The target was a phage tail assembly protein from Pseudomonas. Its site was a mostly helical surface with exposed hydrophobic side chains among charged ones. All structures and binding outcomes described here were computed rather than measured.

Target sequence: MPSWLSVTTDQAVVTLTCPSEINGVSVDKLPLRSPTVGDVRAANRDAAGDAEQRELVLFASLAGAPIADLEGLKLVDFNRLQAGYFRMDQDDGI

Starting 64-residue minibinder: SSDEEIDRRMKILKEELEKLIEEQEKAGPSDENEPFKEAARKIFAPLMYELESLKLEKLANQQQ

Backbone model:
Amino acid sequence: MPSWLSVTTDQAVVTLTCPSEINGVSVDKLPLRSPTVGDVRAANRDAAGDAEQRELVLFASLAGAPIADLEGLKLVDFNRLQAGYFRMDQDDGI
Amino acid sequence: SSDEEIDRRMKILKEELEKLIEEQEKAGPSDENEPFKEAARKIFAPLMYELESLKLEKLANQQQ
Repeated sequence: MPSWLSVTTDQAVVTLTCPSEINGVSVDKLPLRSPTVGDVRAANRDAAGDAEQRELVLFASLAGAPIADLEGLKLVDFNRLQAGYFRMDQDDGI
Repeated sequence: SSDEEIDRRMKILKEELEKLIEEQEKAGPSDENEPFKEAARKIFAPLMYELESLKLEKLANQQQ
């Protein structure tokens, strides 16, 4: 597990390389809630086959933040969210 | 046999995603690797989409 990632059954907490504004607050860590079956089904419906749009919808829901805020992250920090999400997926036992 | 094929494909996708994440970590936090980070970001999404769609398919098969 990288030093900037902490995964539990309930969430993955990602440490950002630079503070970012999320919901009007400057944060240096961003938690992603563990996705449910419903979260994944909803994202699949909303994306209509667009994998990048699906990812944004899903991550926004899990972070409790608007898509625009996630689009404002540095690329390296978005890559960290992807890693956190994948590590949660491995930890779910499926 | 449908579940076996799903499991096999999920294993392949998990291995590809693991390699991708490890390569992103090697690139480090430097802005000099922006094109590589963007390419990796774009590749991750469709692989993860397929993996999770297969999980949903497996779940649906078990509920029948």

The binder's first helix lay against target F86 and its neighbours. Its second ran from target L75, past A51 and Y85, to V40. Each step edited the running best, initially this starting design.

## Step 1: K37L and E52D

With K37L and E52D in the binder's second helix, computed binding went up. Leucine kept lysine's contact with target V76 and exchanged L75 for N79, adding a backbone hydrogen bond. Aspartate retained glutamate's salt bridge to target R54 and hydrogen bond to Y85. Leucine may have suited its partly hydrophobic surroundings, but neither edit was isolated. Both were carried forward.

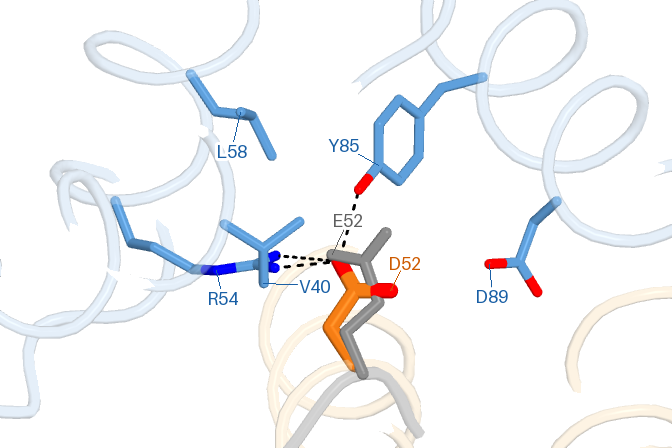
Binder E52D, with the old side chain gray, the new one orange, and target residues including R54, Y85 and D89 blue. Here and below, any dashes link polar atoms that lie close in one sampled model; only those that persist from model to model count as bonds in the text.

## Step 2: L17F and E34N

L17F and E34N produced a far poorer predicted binder. In the first helix, phenylalanine met target F86 as leucine had, while asparagine lost a marginal contact with target L75. The ring may have been too bulky, although the contacts did not explain so large a drop.

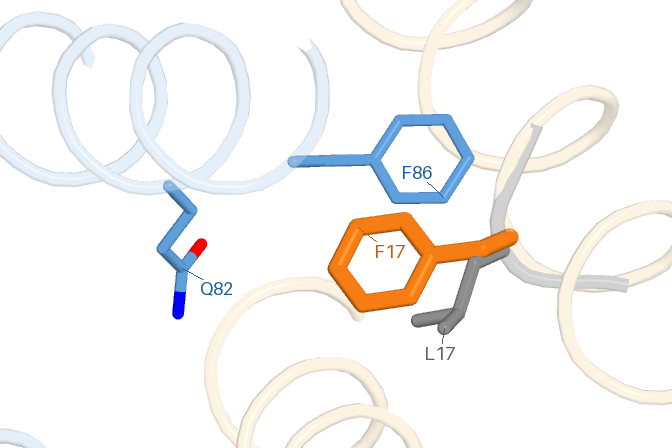
Binder L17F beside target Q82 and F86.

## Step 3: A40K and M48R

The second-helix edits A40K and M48R reduced predicted binding. Lysine found no stable partner, where alanine had grazed target Q82. Arginine stayed against target Y85 and formed a salt bridge with D89, but binder F44 lost target F86 and binder K55 lost target D92. New charge pairs apparently failed to offset those losses.

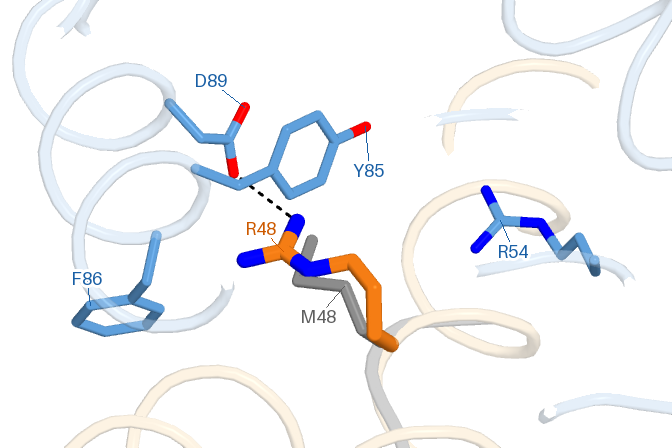
Binder M48R with target Y85, F86 and D89.

## Step 4: R41S and D52E

Predicted binding was essentially unchanged by R41S and D52E, so the running best stood. Serine gave up arginine's salt bridge to target E52 and its packing against F78, but hydrogen-bonded to Q82. Glutamate at binder position 52 reproduced aspartate's contacts, suggesting that either acid fitted there.

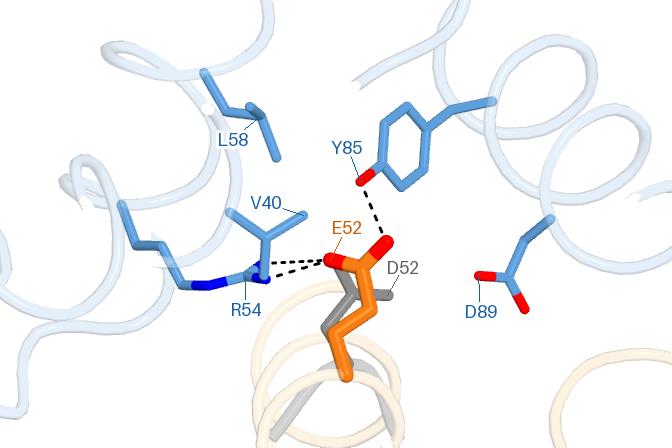
Binder D52E among target V40, R54 and Y85.

## Step 5: D52F and K55H

The variant carrying D52F and K55H underperformed in silico. Phenylalanine rested on target V37 and V40 but could not replace the polar bonds to R54 and Y85. Histidine, shorter than lysine and usually neutral, lost the salt bridges to target D89 and D92. Either loss could have contributed.

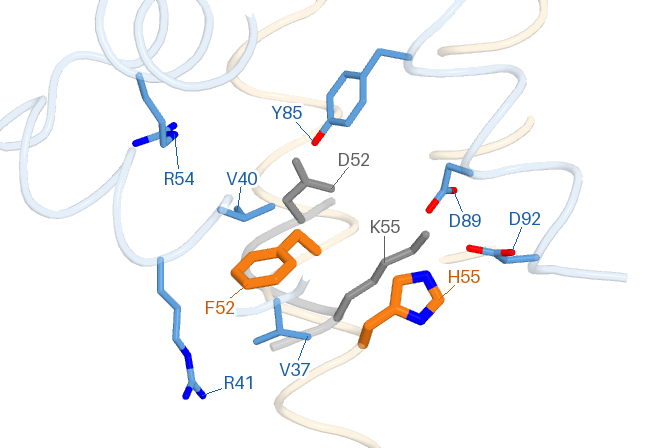
Binder D52F and K55H near target V40, R54, D89 and D92.

## Step 6: L17I and L37R

L17I with L37R left computed binding about level, and neither was retained. Isoleucine preserved the contact with target F86. Arginine lay against target L75 and V76 instead of V76 and N79, its long hydrocarbon stem perhaps standing in for leucine.

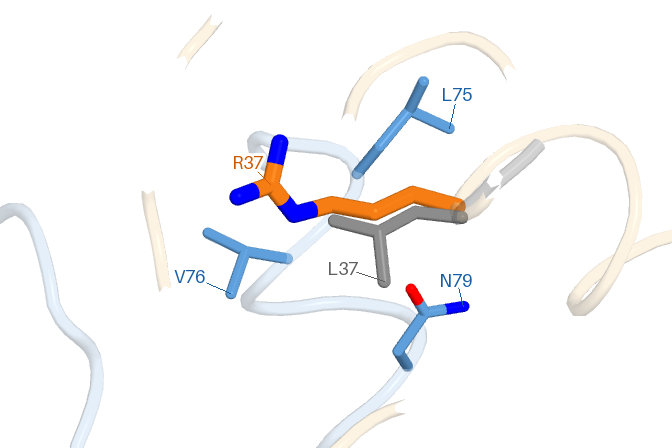
Binder L37R beside target L75, V76 and N79.

## Step 7: E22K and L56I

After E22K and L56I, predicted binding held steady and the running best remained. Binder position 22 only brushed target R87 with either charge. Isoleucine, like leucine, packed against target V40 and R41, as expected of a conservative exchange.

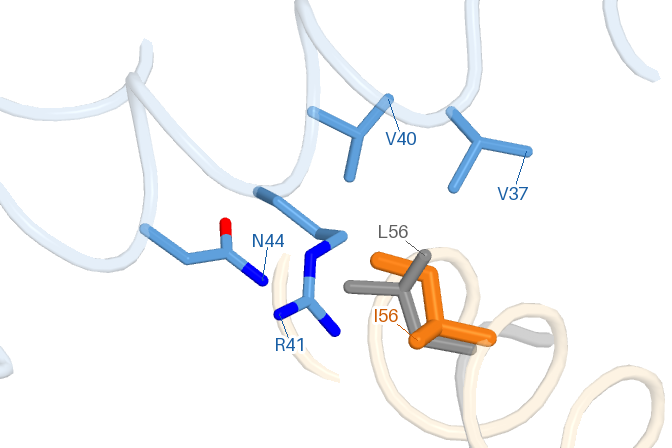
Binder L56I with target V40, R41 and N44.

## Step 8: E38R and Y49I

E38R and Y49I made the design much less likely to bind, by the model. Glutamate had touched target L75, while tyrosine had spanned target N44, G49, A51 and R54 and hydrogen-bonded to the G49 backbone. The variant could not be placed reliably on the target, leaving no new contacts to interpret.

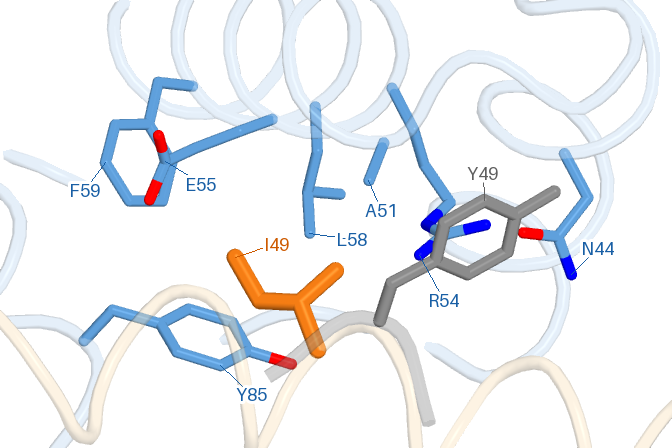
Binder Y49I with target N44, A51 and R54.

## Step 9: L17A and I21Y

Computed binding went down with L17A and I21Y in the first helix. Alanine still reached target F86, though it offered less surface. Isoleucine at binder position 21 had touched target Q82, A83 and F86, whereas tyrosine kept only A83. Thinner packing around F86 was a plausible cause.

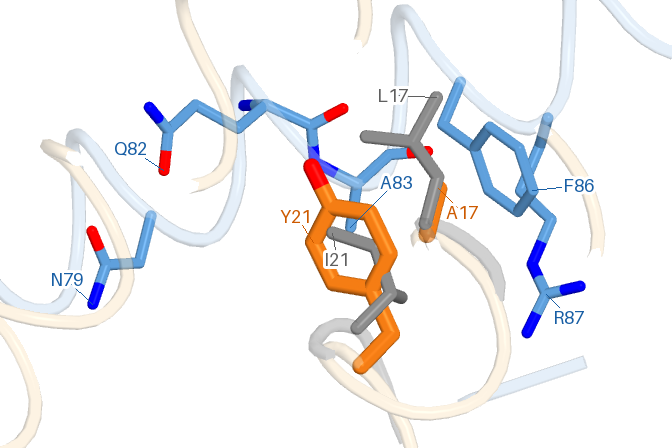
Binder L17A and I21Y near target Q82, A83 and F86.

## Step 10: L17I and Q24V

Combining L17I with Q24V gave a design that outperformed the running best in silico. Isoleucine maintained contact with target F86, which binder K14 now also touched. Valine stayed against target N79 while giving up glutamine's hydrogen bond to Q82. Since L17I had brought no gain alongside L37R, a compact nonpolar residue at position 24 may have helped, though it was never tested alone. Both edits entered the running best.

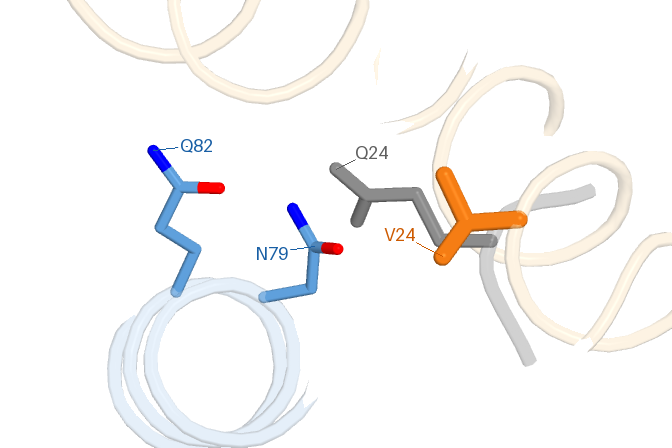
Binder Q24V beside target N79 and Q82.

## Step 11: I17Y and E38R

I17Y and E38R sharply reduced predicted binding. Tyrosine kept target F86 and added a hydrogen bond to the Q82 backbone. Arginine pressed against target L75, which glutamate had only skimmed, while binder L37 and R41 lost that contact. Both an aromatic residue at position 17 and E38R had now appeared in two large declines, so either could have been responsible.

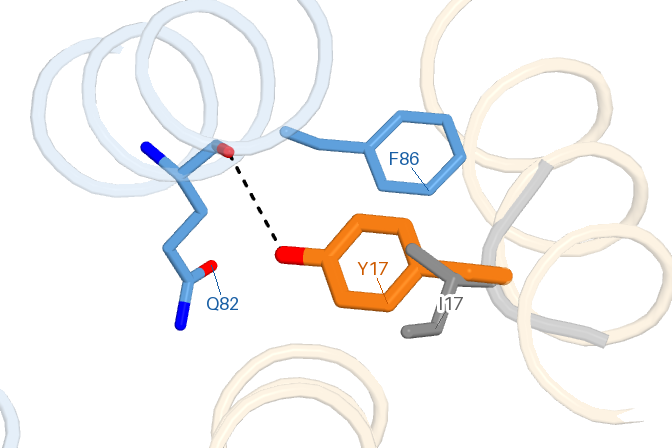
Binder I17Y with target Q82 and F86.

## Step 12: L37R and P46A

With L37R and P46A, the design was about as likely to bind, by the model, and was set aside. Arginine touched target L75, V76 and N79 but lacked leucine's backbone hydrogen bond to N79. Alanine made less contact with target A51 than proline had. Both positions appeared tolerant, unless the effects cancelled.

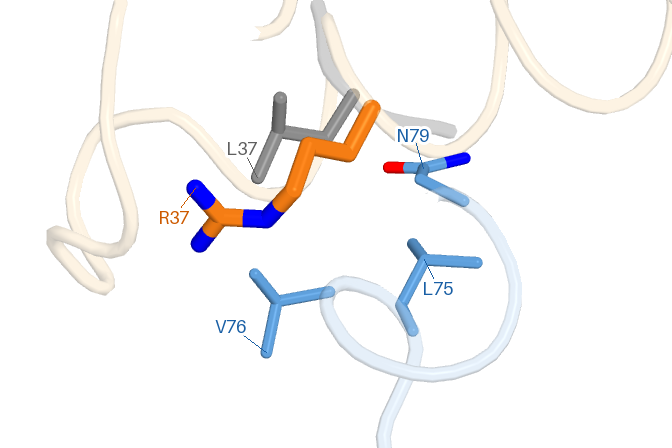
Binder L37R among target L75, V76 and N79.

## Step 13: M48H and K55P

M48H and K55P sent computed binding steeply down. Methionine had covered target Y85, F86 and D89, and lysine had paired with target D89 and D92. No dependable arrangement of the new complex emerged. Proline, lacking a backbone amide hydrogen, may have disrupted the second helix, and histidine may have fitted poorly against the aromatic patch.

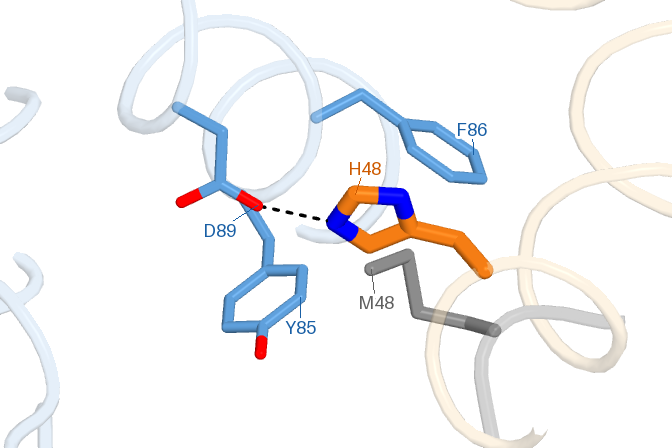
Binder M48H with target Y85, F86 and D89.

## Step 14: M10F and R41Y

A poorer predicted binder resulted from M10F and R41Y. Binder position 10 remained peripheral, near target I94. Tyrosine preserved much of arginine's packing but lost the salt bridge to target E52. The serine variant had lost that bridge without evident cost, so ring shape or the lost contact between binder M48 and target F86 seemed likelier explanations.

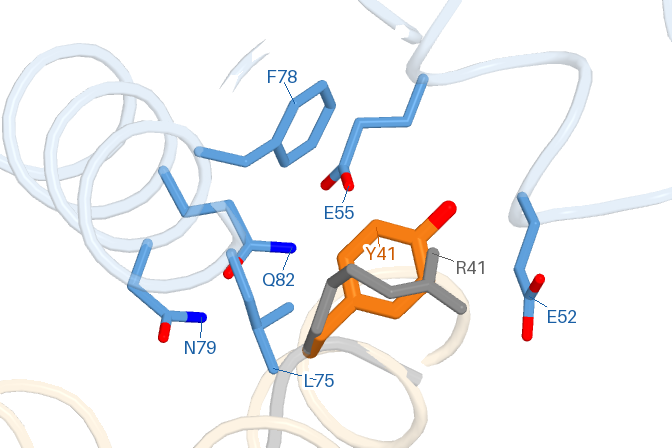
Binder R41Y among target E52, L75, F78 and Q82.

## Step 15: E34I and Y49E

E34I and Y49E made little difference to predicted binding and were not kept. Binder position 34 still scarcely reached target L75. Glutamate retained tyrosine's contacts with target A51 and R54 but lost N44 and G49. Tyrosine thus seemed dispensable, suggesting that the decline in step 8 came from isoleucine specifically, from E38R, or from both.

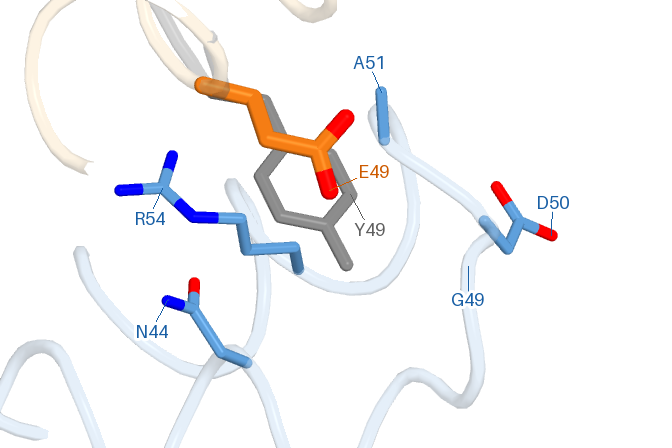
Binder Y49E near target N44, G49, A51 and R54.

## Step 16: K14L and D52S

Computed binding hardly moved with K14L and D52S, leaving the running best in place. Leucine kept target F86 but lost lysine's hydrogen bond to the I94 backbone. Serine replaced aspartate's contacts with a hydrogen bond to target R54, implying that a salt bridge there was not essential.

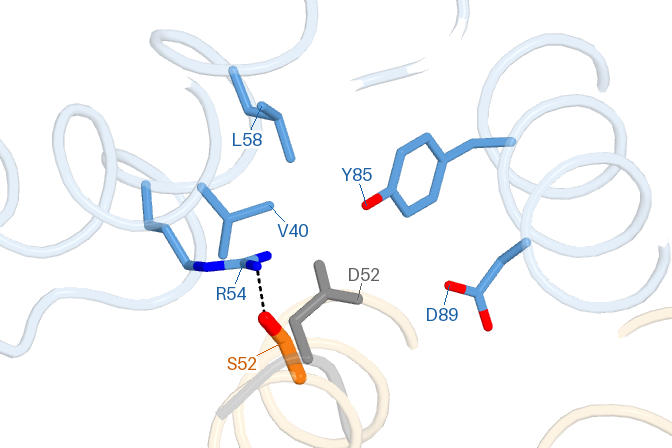
Binder D52S with target V40, R54 and Y85.

## The resulting design

The best design came from step 10. It carried L17I, Q24V, K37L and E52D and was a far better predicted binder than the start.

Final sequence: SSDEEIDRRMKILKEEIEKLIEEVEKAGPSDENEPFLEAARKIFAPLMYELDSLKLEKLANQQQ

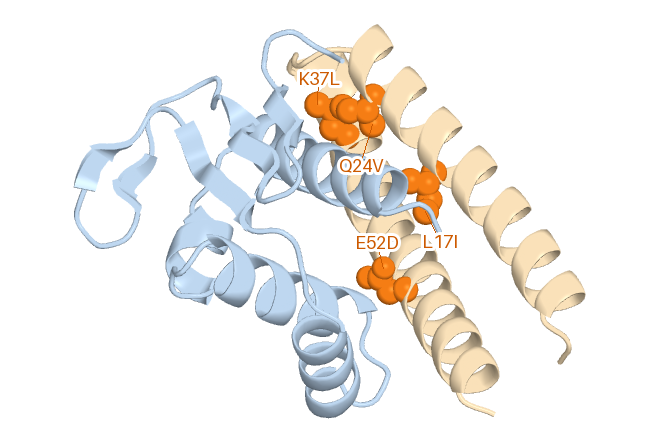
The final complex, with the target pale blue, the binder pale orange, and side chains that differ from the start as orange spheres.

On the binder's first helix, the predictions favored aliphatic side chains, with I17 and I21 against target F86 and V24 against target N79. On the second, they favored hydrophobic F44 and M48 over the target's Y85 and F86 patch, a polar residue at position 52 facing target R54, and positively charged K55 beside target D89 and D92. Binder position 37 accepted leucine or arginine, 41 arginine or serine, 49 tyrosine or glutamate, and 56 leucine or isoleucine.

Because edits came in pairs, individual liabilities remained inferences. Within that limit, the predictions favored avoiding aromatic rings at binder positions 17, 21, 41 and 52, arginine at 38, arginine or histidine at 48, and histidine or proline at 55.